User: What is the target?

Model: It is a YopX domain-containing protein from Lactobacillaceae, possibly just one domain of it.

User: Here are the sequences.

Target: MNYRNGRKINVGDILWAKAARWIVTDNYQMRLIGKEMEFTQTILPAFVEYVGNVHENPELLEADK

Starting antibody Fv: VH: EVQLQESGPGLVKPGGSLSLSCAASGFTFSINRMSWVRQTPERGLEWVAYIKDDGTTSYAPSTVKGRFTVSRDNAKNTLYLQMNSLTSEDTAVYYCAAIVPGRGYYKFYWGQGTLVTVSS VL: DIQMTQSPASLSASVGDRVTITCRASENIYDFLAWYQQKPGKSPKLLVYNDNRLQEGVPSRFSGSGSGTDFSLTISSLQPEDFATYYCQHLLEEPWTFGSGTKLEIK

Predicted structure:
Amino acid sequence: MNYRNGRKINVGDILWAKAARWIVTDNYQMRLIGKEMEFTQTILPAFVEYVGNVHENPELLEADK
Amino acid sequence: EVQLQESGPGLVKPGGSLSLSCAASGFTFSINRMSWVRQTPERGLEWVAYIKDDGTTSYAPSTVKGRFTVSRDNAKNTLYLQMNSLTSEDTAVYYCAAIVPGRGYYKFYWGQGTLVTVSS
Amino acid sequence: DIQMTQSPASLSASVGDRVTITCRASENIYDFLAWYQQKPGKSPKLLVYNDNRLQEGVPSRFSGSGSGTDFSLTISSLQPEDFATYYCQHLLEEPWTFGSGTKLEIK
């Protein structure tokens, strides 16, 4: 499973899609980043944007109150 | 609490220019994407532009192509819109909007809006 | 650009009525659709995201449905506070265009 630019989608990647940030899970789905909700969706590779990963960009896991 | 405050209203003649600003608070501005959305008196909501946290921009090409420039200053928590070559069709209320995690899902937080009038 | 065709442009209904507003996308947007409510003098409020999910604090009489290109917002029992203009918006790719709006008037 690859991004539009041909790079591999990895577990722990942080995506932008559907006006939100998501984390790539072990089963190659995306889970909504936010403090009040756990919400998992299918990745449509053509419509997701890589914005970081959990190791290098922990600030992107921040949820505002 | 998330707050967005657009600069005050503007009156400009056709062909003129106007700069809008939006002061943001209550969220981490530097990691969140920002948008300008306008609402015309006879029409509904129109997306104008957005800007990523890294400064990369996108514009509504059929409406504002080449005349508007969006920018941000992450140190000042401020979003900007430079509007040039204005026509009467650009008369609208302009909203600053932020996409921020909220209860439930990500929310568009909206400013109160600022009226831009393009008139002779 | 993906165009969103919203209908009707206006609608009059009575308290207690079931009301349905439709939105059609010019190409497949999957489930990348949101619905907003805007009352006079106020900024828009998110009602439904991801096609059919209610935002927190939105009454359960609101529901979204559809997929692909054809979507609808239904109010199962119209209340006086539901007088507003309703917009759909796609979130597939920029530009994130809106429908033209439906003004709901209470008889």
């Amino acid at each position: 499973m690859n991004y539009r630019n041909g790079r591999k989608i990895n577990v722990g990647d942080i995506l932008w899609a559907k006006a939100a940030r998501w984390i790539v899970t072990d089963n190659y789905q995306m889970r909504l980043i936010g403090k009040e909700m756990e919400f998992t969706q299918t990745i449509l590779p053509a419509f997701v944007e890589y914005v970081g990963n959990v190791h290098e960009n922990p600030e992107l896991l921040e949820a505002d109150k | 609490e998330v707050q967005l405050q657009e600069s005050g209203p503007g009156l400009v003649k056709p062909g003129g220019s106007l700069s809008l600003s939006c002061a943001a608070s209550g969220f981490t501005f530097s990691i969140n994407r920002m948008s300008w959305v306008r609402q015309t008196p006879e029409r509904g909501l129109e997306w104008v532009a957005y800007i990523k946290d890294d400064g990369t921009t996108s514009y509504a090409p059929s409406t504002v192509k080449g005349r508007f420039t969006v920018s941000r200053d992450n140190a000042k928590n401020t979003l900007y819109l430079q509007m040039n070559s204005l026509t009467s069709e650009d008369t609208a209320v302009y909203y600053c909007a932020a996409i921020v995690p909220g209860r439930g899902y990500y929310k568009f937080y909206w400013g109160q809006g600022t009226l831009v009038t393009v008139s002779s | 650009d993906i165009q969103m065709t919203q209908s009707p442009a206006s609608l009059s209904a009575s308290v207690g009525d079931r009301v349905t507003i439709t939105c059609r996308a010019s190409e497949n947007i999957y489930d990348f659709l949101a619905w907003y409510q805007q009352k006079p003098g106020k900024s828009p409020k998110l009602l439904v995201y991801n096609d059919n999910r209610l935002q927190e604090g939105v009454p359960s009489r609101f529901s979204g449905s559809g997929s692909g290109t054809d979507f609808s917002l239904t109010i199962s029992s119209l209340q006086p506070e539901d007088f507003a203009t309703y917009y759909c918006q796609h979130l597939l790719e920029e530009p994130w265009t809106f429908g033209s709006g439906t003004k709901l008037e209470i008889k």

Where is the site?

Model: It spans the target's W16–W22 stretch, strand and loop residues from L32 to V51, and an acidic tail around E59–D64. Binder residues carry HC (heavy chain) or LC (light chain), numbered sequentially along each chain; unprefixed residues are the target's. All structures and binding effects here are computed, not measured.

User: What would you expect from HC I31→M with HC R33→P?

Model: Much weaker binding, likely. In the start, our template, HC I31 packs against E59 and L60, while HC R33 rests on W16 and salt-bridges E49. Proline cannot supply that charge, but the candidate has no reliable pose, so the cause is uncertain.

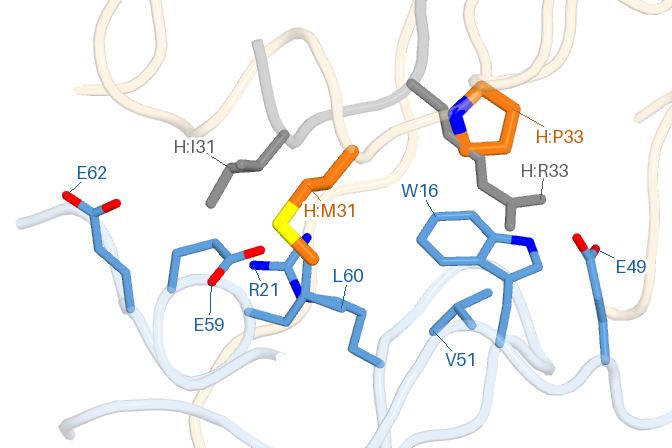
HC I31→M and HC R33→P overlaid on the template's pose near W16, E49 and L60, with old side chains gray, new ones orange and target residues blue. Throughout, dashed lines are the polar contacts of just the one model drawn; the text goes by what most predictions agree on, which may be fewer bonds.

User: Does HC T28→H with LC W96→F retain, exceed or fall short of the template's binding?

Model: It is predicted to exceed it. Histidine keeps threonine's hydrogen bond to E62, while LC F96 gives up tryptophan's marginal contact with W16. The contacts don't explain the gain. This becomes the template.

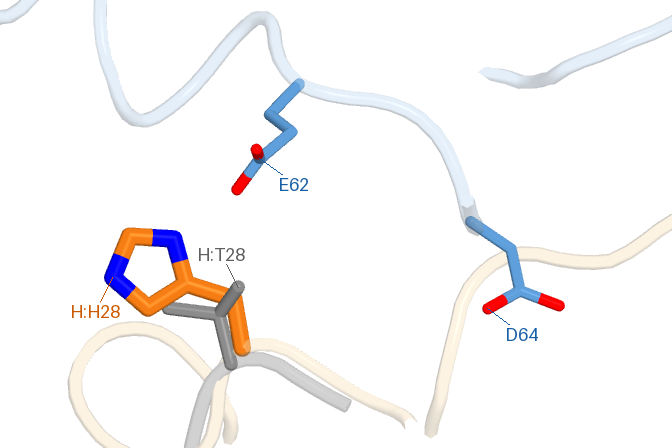
HC T28→H beside E62 and D64.

User: Predict the consequence of HC I99→F, HC Y109→L and LC N50→S.

Model: Probably stronger engagement. LC S50 keeps the contacts with F39 and Q41 and adds a hydrogen bond to K18. HC F99 keeps A19 but leaves W16; HC 109 has no lasting contact either way. New backbone hydrogen bonds join HC P101 to D64 and HC G102 to K35, possibly seating that loop better. All three changes carry forward.

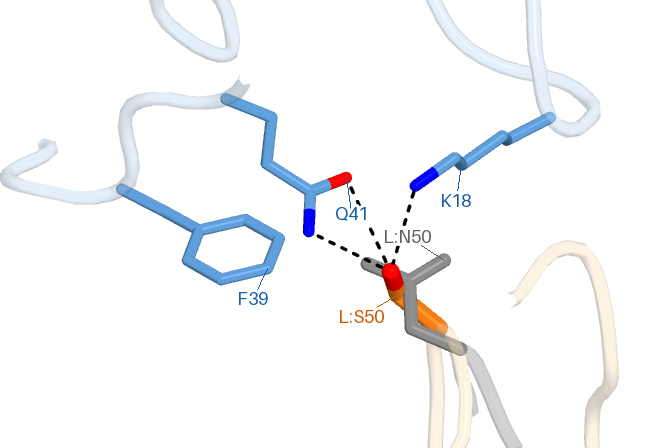
LC N50→S among K18, F39 and Q41.

User: Does HC D53→E with HC Y106→L reduce affinity?

Model: No, it raises predicted affinity. Leucine keeps tyrosine's packing on nonpolar A20 and L32, though not its hydrogen bond to R21's backbone. HC 53 merely grazes V51 instead of L60. HC K107 gains a salt bridge with D64, which may help. Both changes join the template.

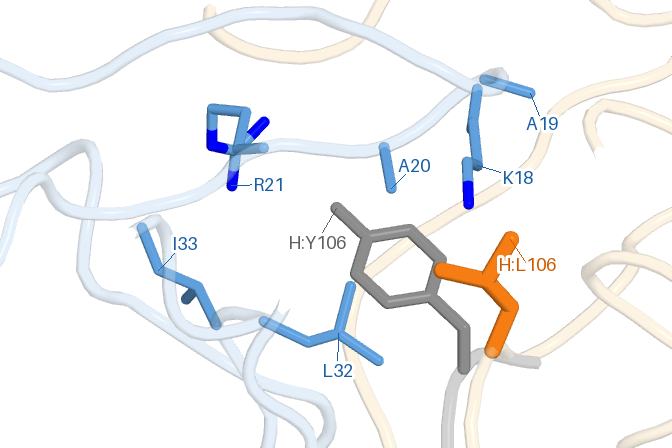
HC Y106→L near A20, R21 and L32.

User: What's the verdict on HC R33→E with HC K52→F?

Model: Strongly unfavourable in the prediction, with no dependable pose. Both original residues salt-bridge E49. Swapping them for an acid and an uncharged ring plausibly turns attraction into repulsion.

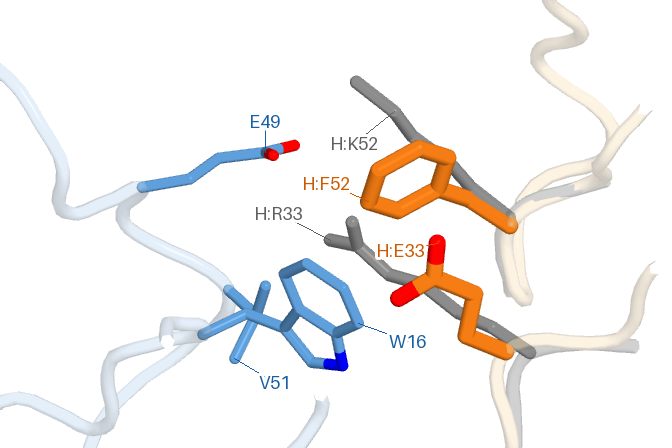
HC R33→E and HC K52→F overlaid on the template's pose near W16, E49 and V51.

User: What should I expect from reverting HC H28→T and LC S50→N?

Model: Weaker binding, likely. Threonine still hydrogen-bonds E62 but lacks the packing histidine now provides. Asparagine keeps K18 and F39 and bonds to Q41, while LC D31 loses its own bond there. Either reversal could be responsible.

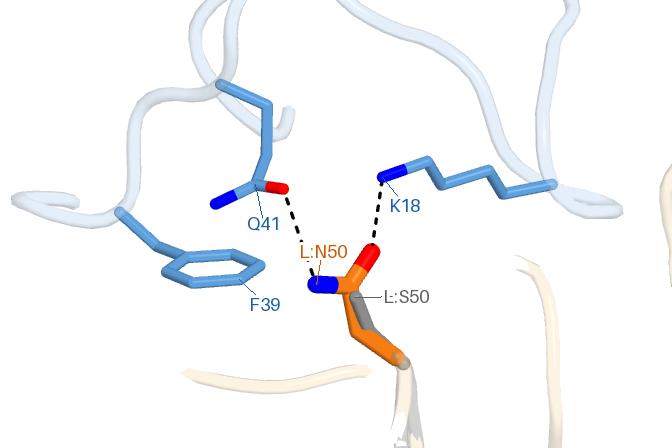
LC S50→N beside K18, F39 and Q41.

User: How does HC P101→K with HC R103→Y compare with the template?

Model: It falls far short in predicted binding. Lysine loses proline's packing on R21, and tyrosine trades the E36 salt bridge for contact with A63. The HC G102–K35 backbone bond and HC K107–D64 salt bridge also go, suggesting a disturbed loop.

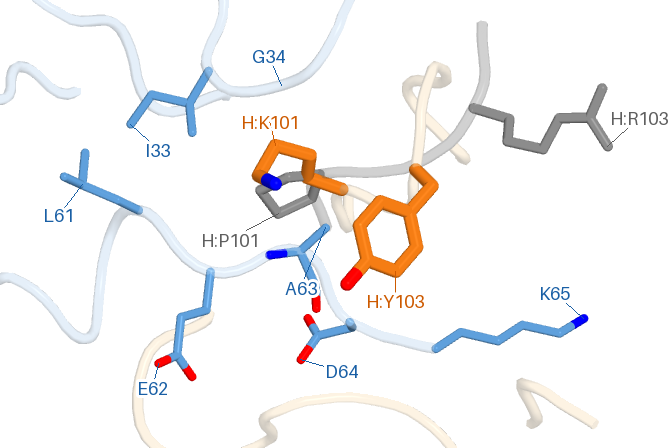
HC P101→K and HC R103→Y near I33, G34, A63 and D64.

User: Predict the effect of HC P101→Q with LC L92→K.

Model: Probably weaker engagement. LC 92 packs against F47 either way. Glutamine hydrogen-bonds the backbone of R21 and I33, but proline's contacts with A63 and D64 disappear, as does the HC R103–E36 salt bridge. Proline's rigidity may be what organises this loop.

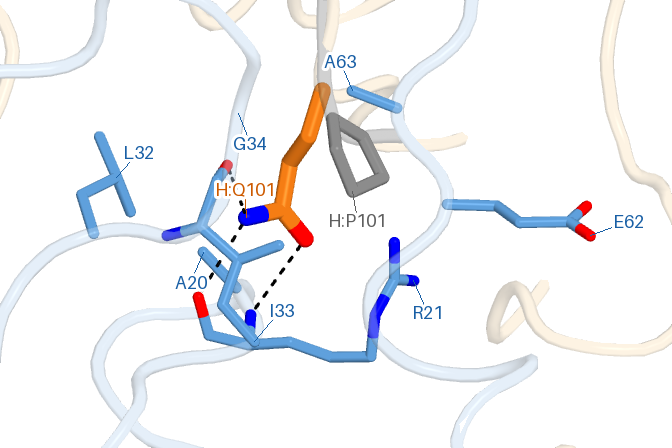
HC P101→Q near A20, R21 and I33.

User: Do HC I31→L and LC F32→L lower affinity?

Model: Yes, predicted affinity drops sharply, and the pose shifts. HC L31 keeps E59 and L60 but stops packing on R21. LC L32 touches only K18, whereas phenylalanine also covered L44 and F47. Uncovering that hydrophobic patch may be costly.

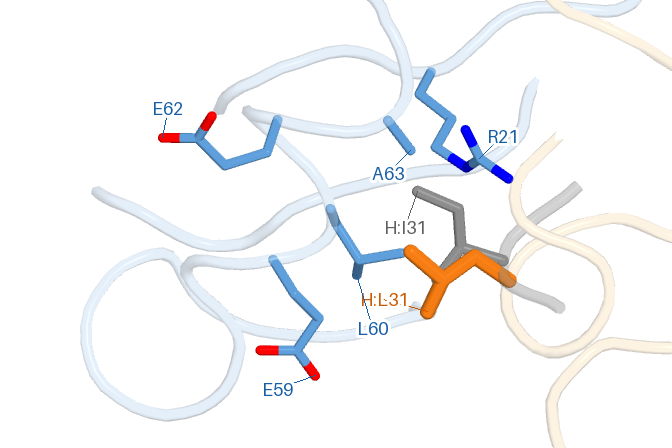
HC I31→L beside R21, E59 and L60.

User: Your verdict on HC R33→Q with HC F99→M?

Model: Unfavourable, with far weaker predicted binding and no trustworthy pose. Neutral glutamine cannot salt-bridge E49, and methionine replaces the ring against A19. Every replacement of HC R33 so far accompanies an unresolved pose, which implicates it, though it never changes alone.

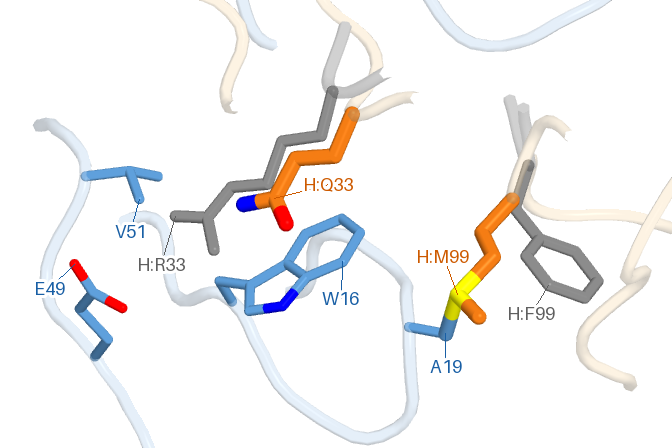
HC R33→Q and HC F99→M near W16, A19 and E49.

User: What would you expect of HC F99→E with HC L106→D?

Model: Much weaker binding, probably. The pose moves: HC E99 touches A20 instead of A19, and HC D106 only brushes L32, where leucine packed on A20 and L32. These nonpolar surfaces presumably offer little to compensate for stripping water from an acid.

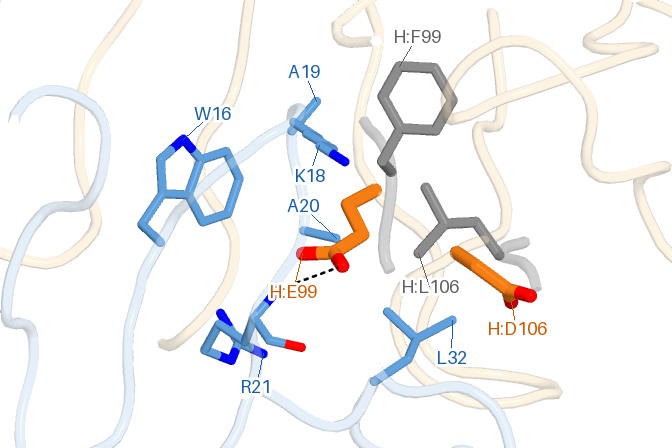
HC F99→E and HC L106→D near A19, A20 and L32.

User: Does HC P101→F with HC G104→L match, beat or trail the template?

Model: It is predicted to trail far behind. Phenylalanine keeps R21 and the D64 backbone bond but loses I33 and A63. Leucine reaches E36, where glycine just skimmed M37. The HC G102–K35 and HC K107–D64 links break, perhaps because added bulk reshapes the loop.

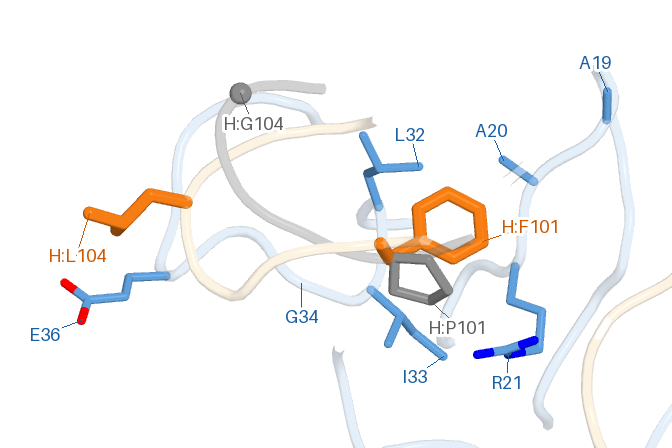
HC P101→F and HC G104→L near R21, I33 and E36.

User: What follows from HC I31→M with LC F32→I?

Model: Probably far weaker engagement, with a shifted pose. Methionine keeps L60 and the R21 hydrogen bond but stops packing on R21 and E59. LC I32, like leucine earlier, loses L44 and F47. The aromatic ring may matter, although HC I31 changes in both candidates.

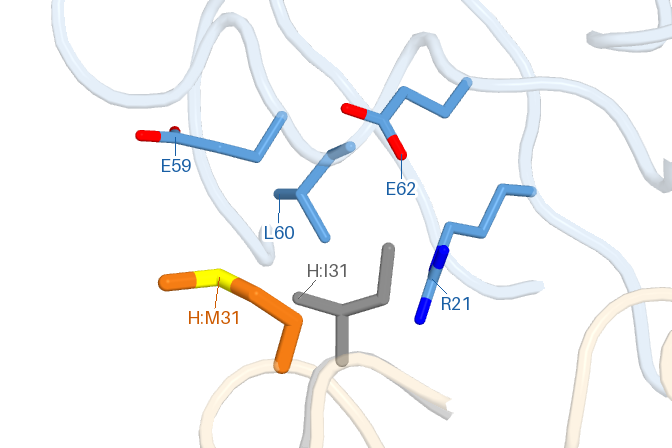
HC I31→M near R21, E59 and L60.

User: Does HC Y105→L with LC D31→A cost affinity?

Model: Yes, a great deal in the model, and the pose changes. HC L105 packs against L32, whereas tyrosine hardly met M37. Alanine forfeits LC D31's salt bridge to K18 and hydrogen bond to Q41, the likelier source of the loss.

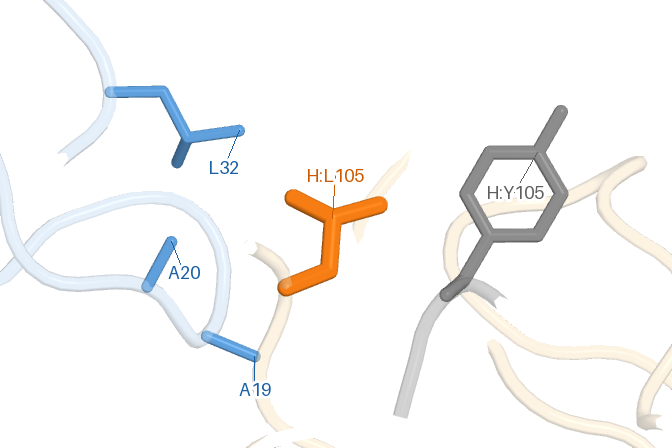
HC Y105→L near A19, A20 and L32, with the old binder overlaid on the new pose.

User: What's the verdict on HC K107→G with LC F96→I?

Model: Very unfavourable for predicted binding. Glycine gives up the D64 salt bridge and only grazes A19, while HC P101 loses its packing on R21, I33 and A63. LC 96 has no stable target contact either way, so I suspect the lost charge and a looser loop.

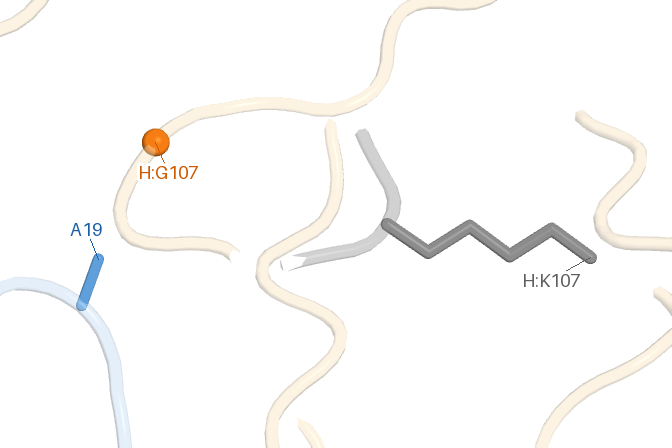
HC K107→G near A19, with the old binder overlaid on the new pose.

User: What would you expect from HC R103→L with LC Y49→W?

Model: Expect roughly unchanged binding. Leucine still packs on E36, losing the salt bridge but gaining a backbone bond to D64. Tryptophan, in the framework, keeps tyrosine's contacts with K18, W22 and F39 and adds A20 and L32. Gains and losses may cancel; the template stays.

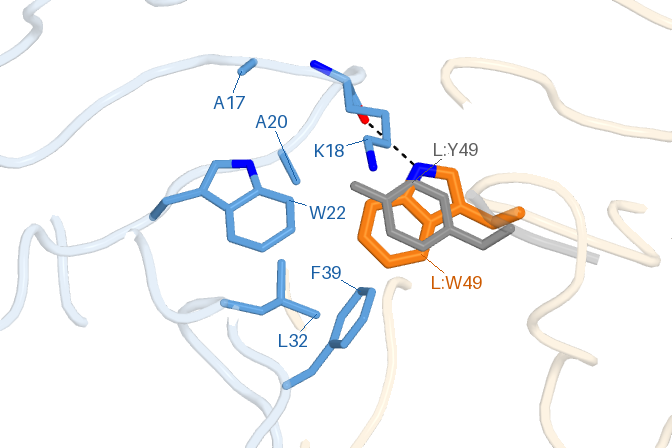
LC Y49→W among K18, A20, W22, L32 and F39.

User: Which design is best overall?

Model: The template carrying HC T28→H, D53→E, I99→F, Y106→L and Y109→L, plus LC N50→S and W96→F. It is predicted to bind far better than the start, with a confidently modelled interface.

Final sequence: VH: EVQLQESGPGLVKPGGSLSLSCAASGFHFSINRMSWVRQTPERGLEWVAYIKEDGTTSYAPSTVKGRFTVSRDNAKNTLYLQMNSLTSEDTAVYYCAAFVPGRGYLKFLWGQGTLVTVSS VL: DIQMTQSPASLSASVGDRVTITCRASENIYDFLAWYQQKPGKSPKLLVYSDNRLQEGVPSRFSGSGSGTDFSLTISSLQPEDFATYYCQHLLEEPFTFGSGTKLEIK

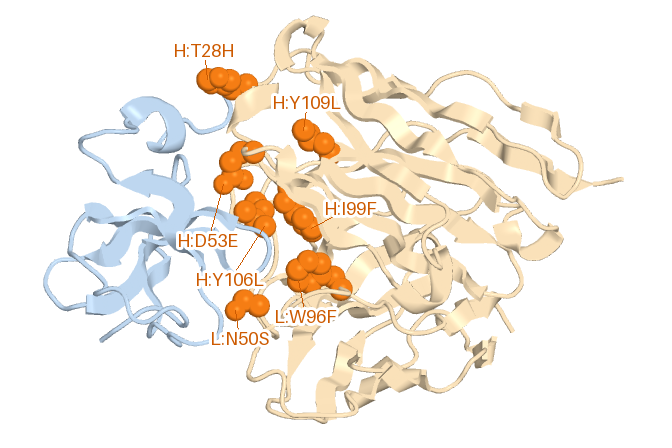
The final complex, with the target pale blue, the binder pale orange and side chains differing from the start as orange spheres.

User: So what does this target want?

Model: Changes come in groups, so individual roles are inferred. The predictions favor complementary charges: HC R33 and HC K52 at E49, HC K107 at D64, and LC D31 at K18. The HC R103–E36 salt bridge looks more negotiable.

They also favor hydrophobic side chains at HC 99 and HC 106 over A19, A20 and L32, an aromatic at LC 32 over L44 and F47, and tyrosine or tryptophan at LC 49. HC I31 against R21 and L60, HC H28 at E62 and a small polar LC S50 near K18 complete the preferred set, with HC P101 apparently shaping its loop.

They argue against removing the positive charges at E49, placing acids on the nonpolar patch, shrinking LC F32, or replacing HC P101.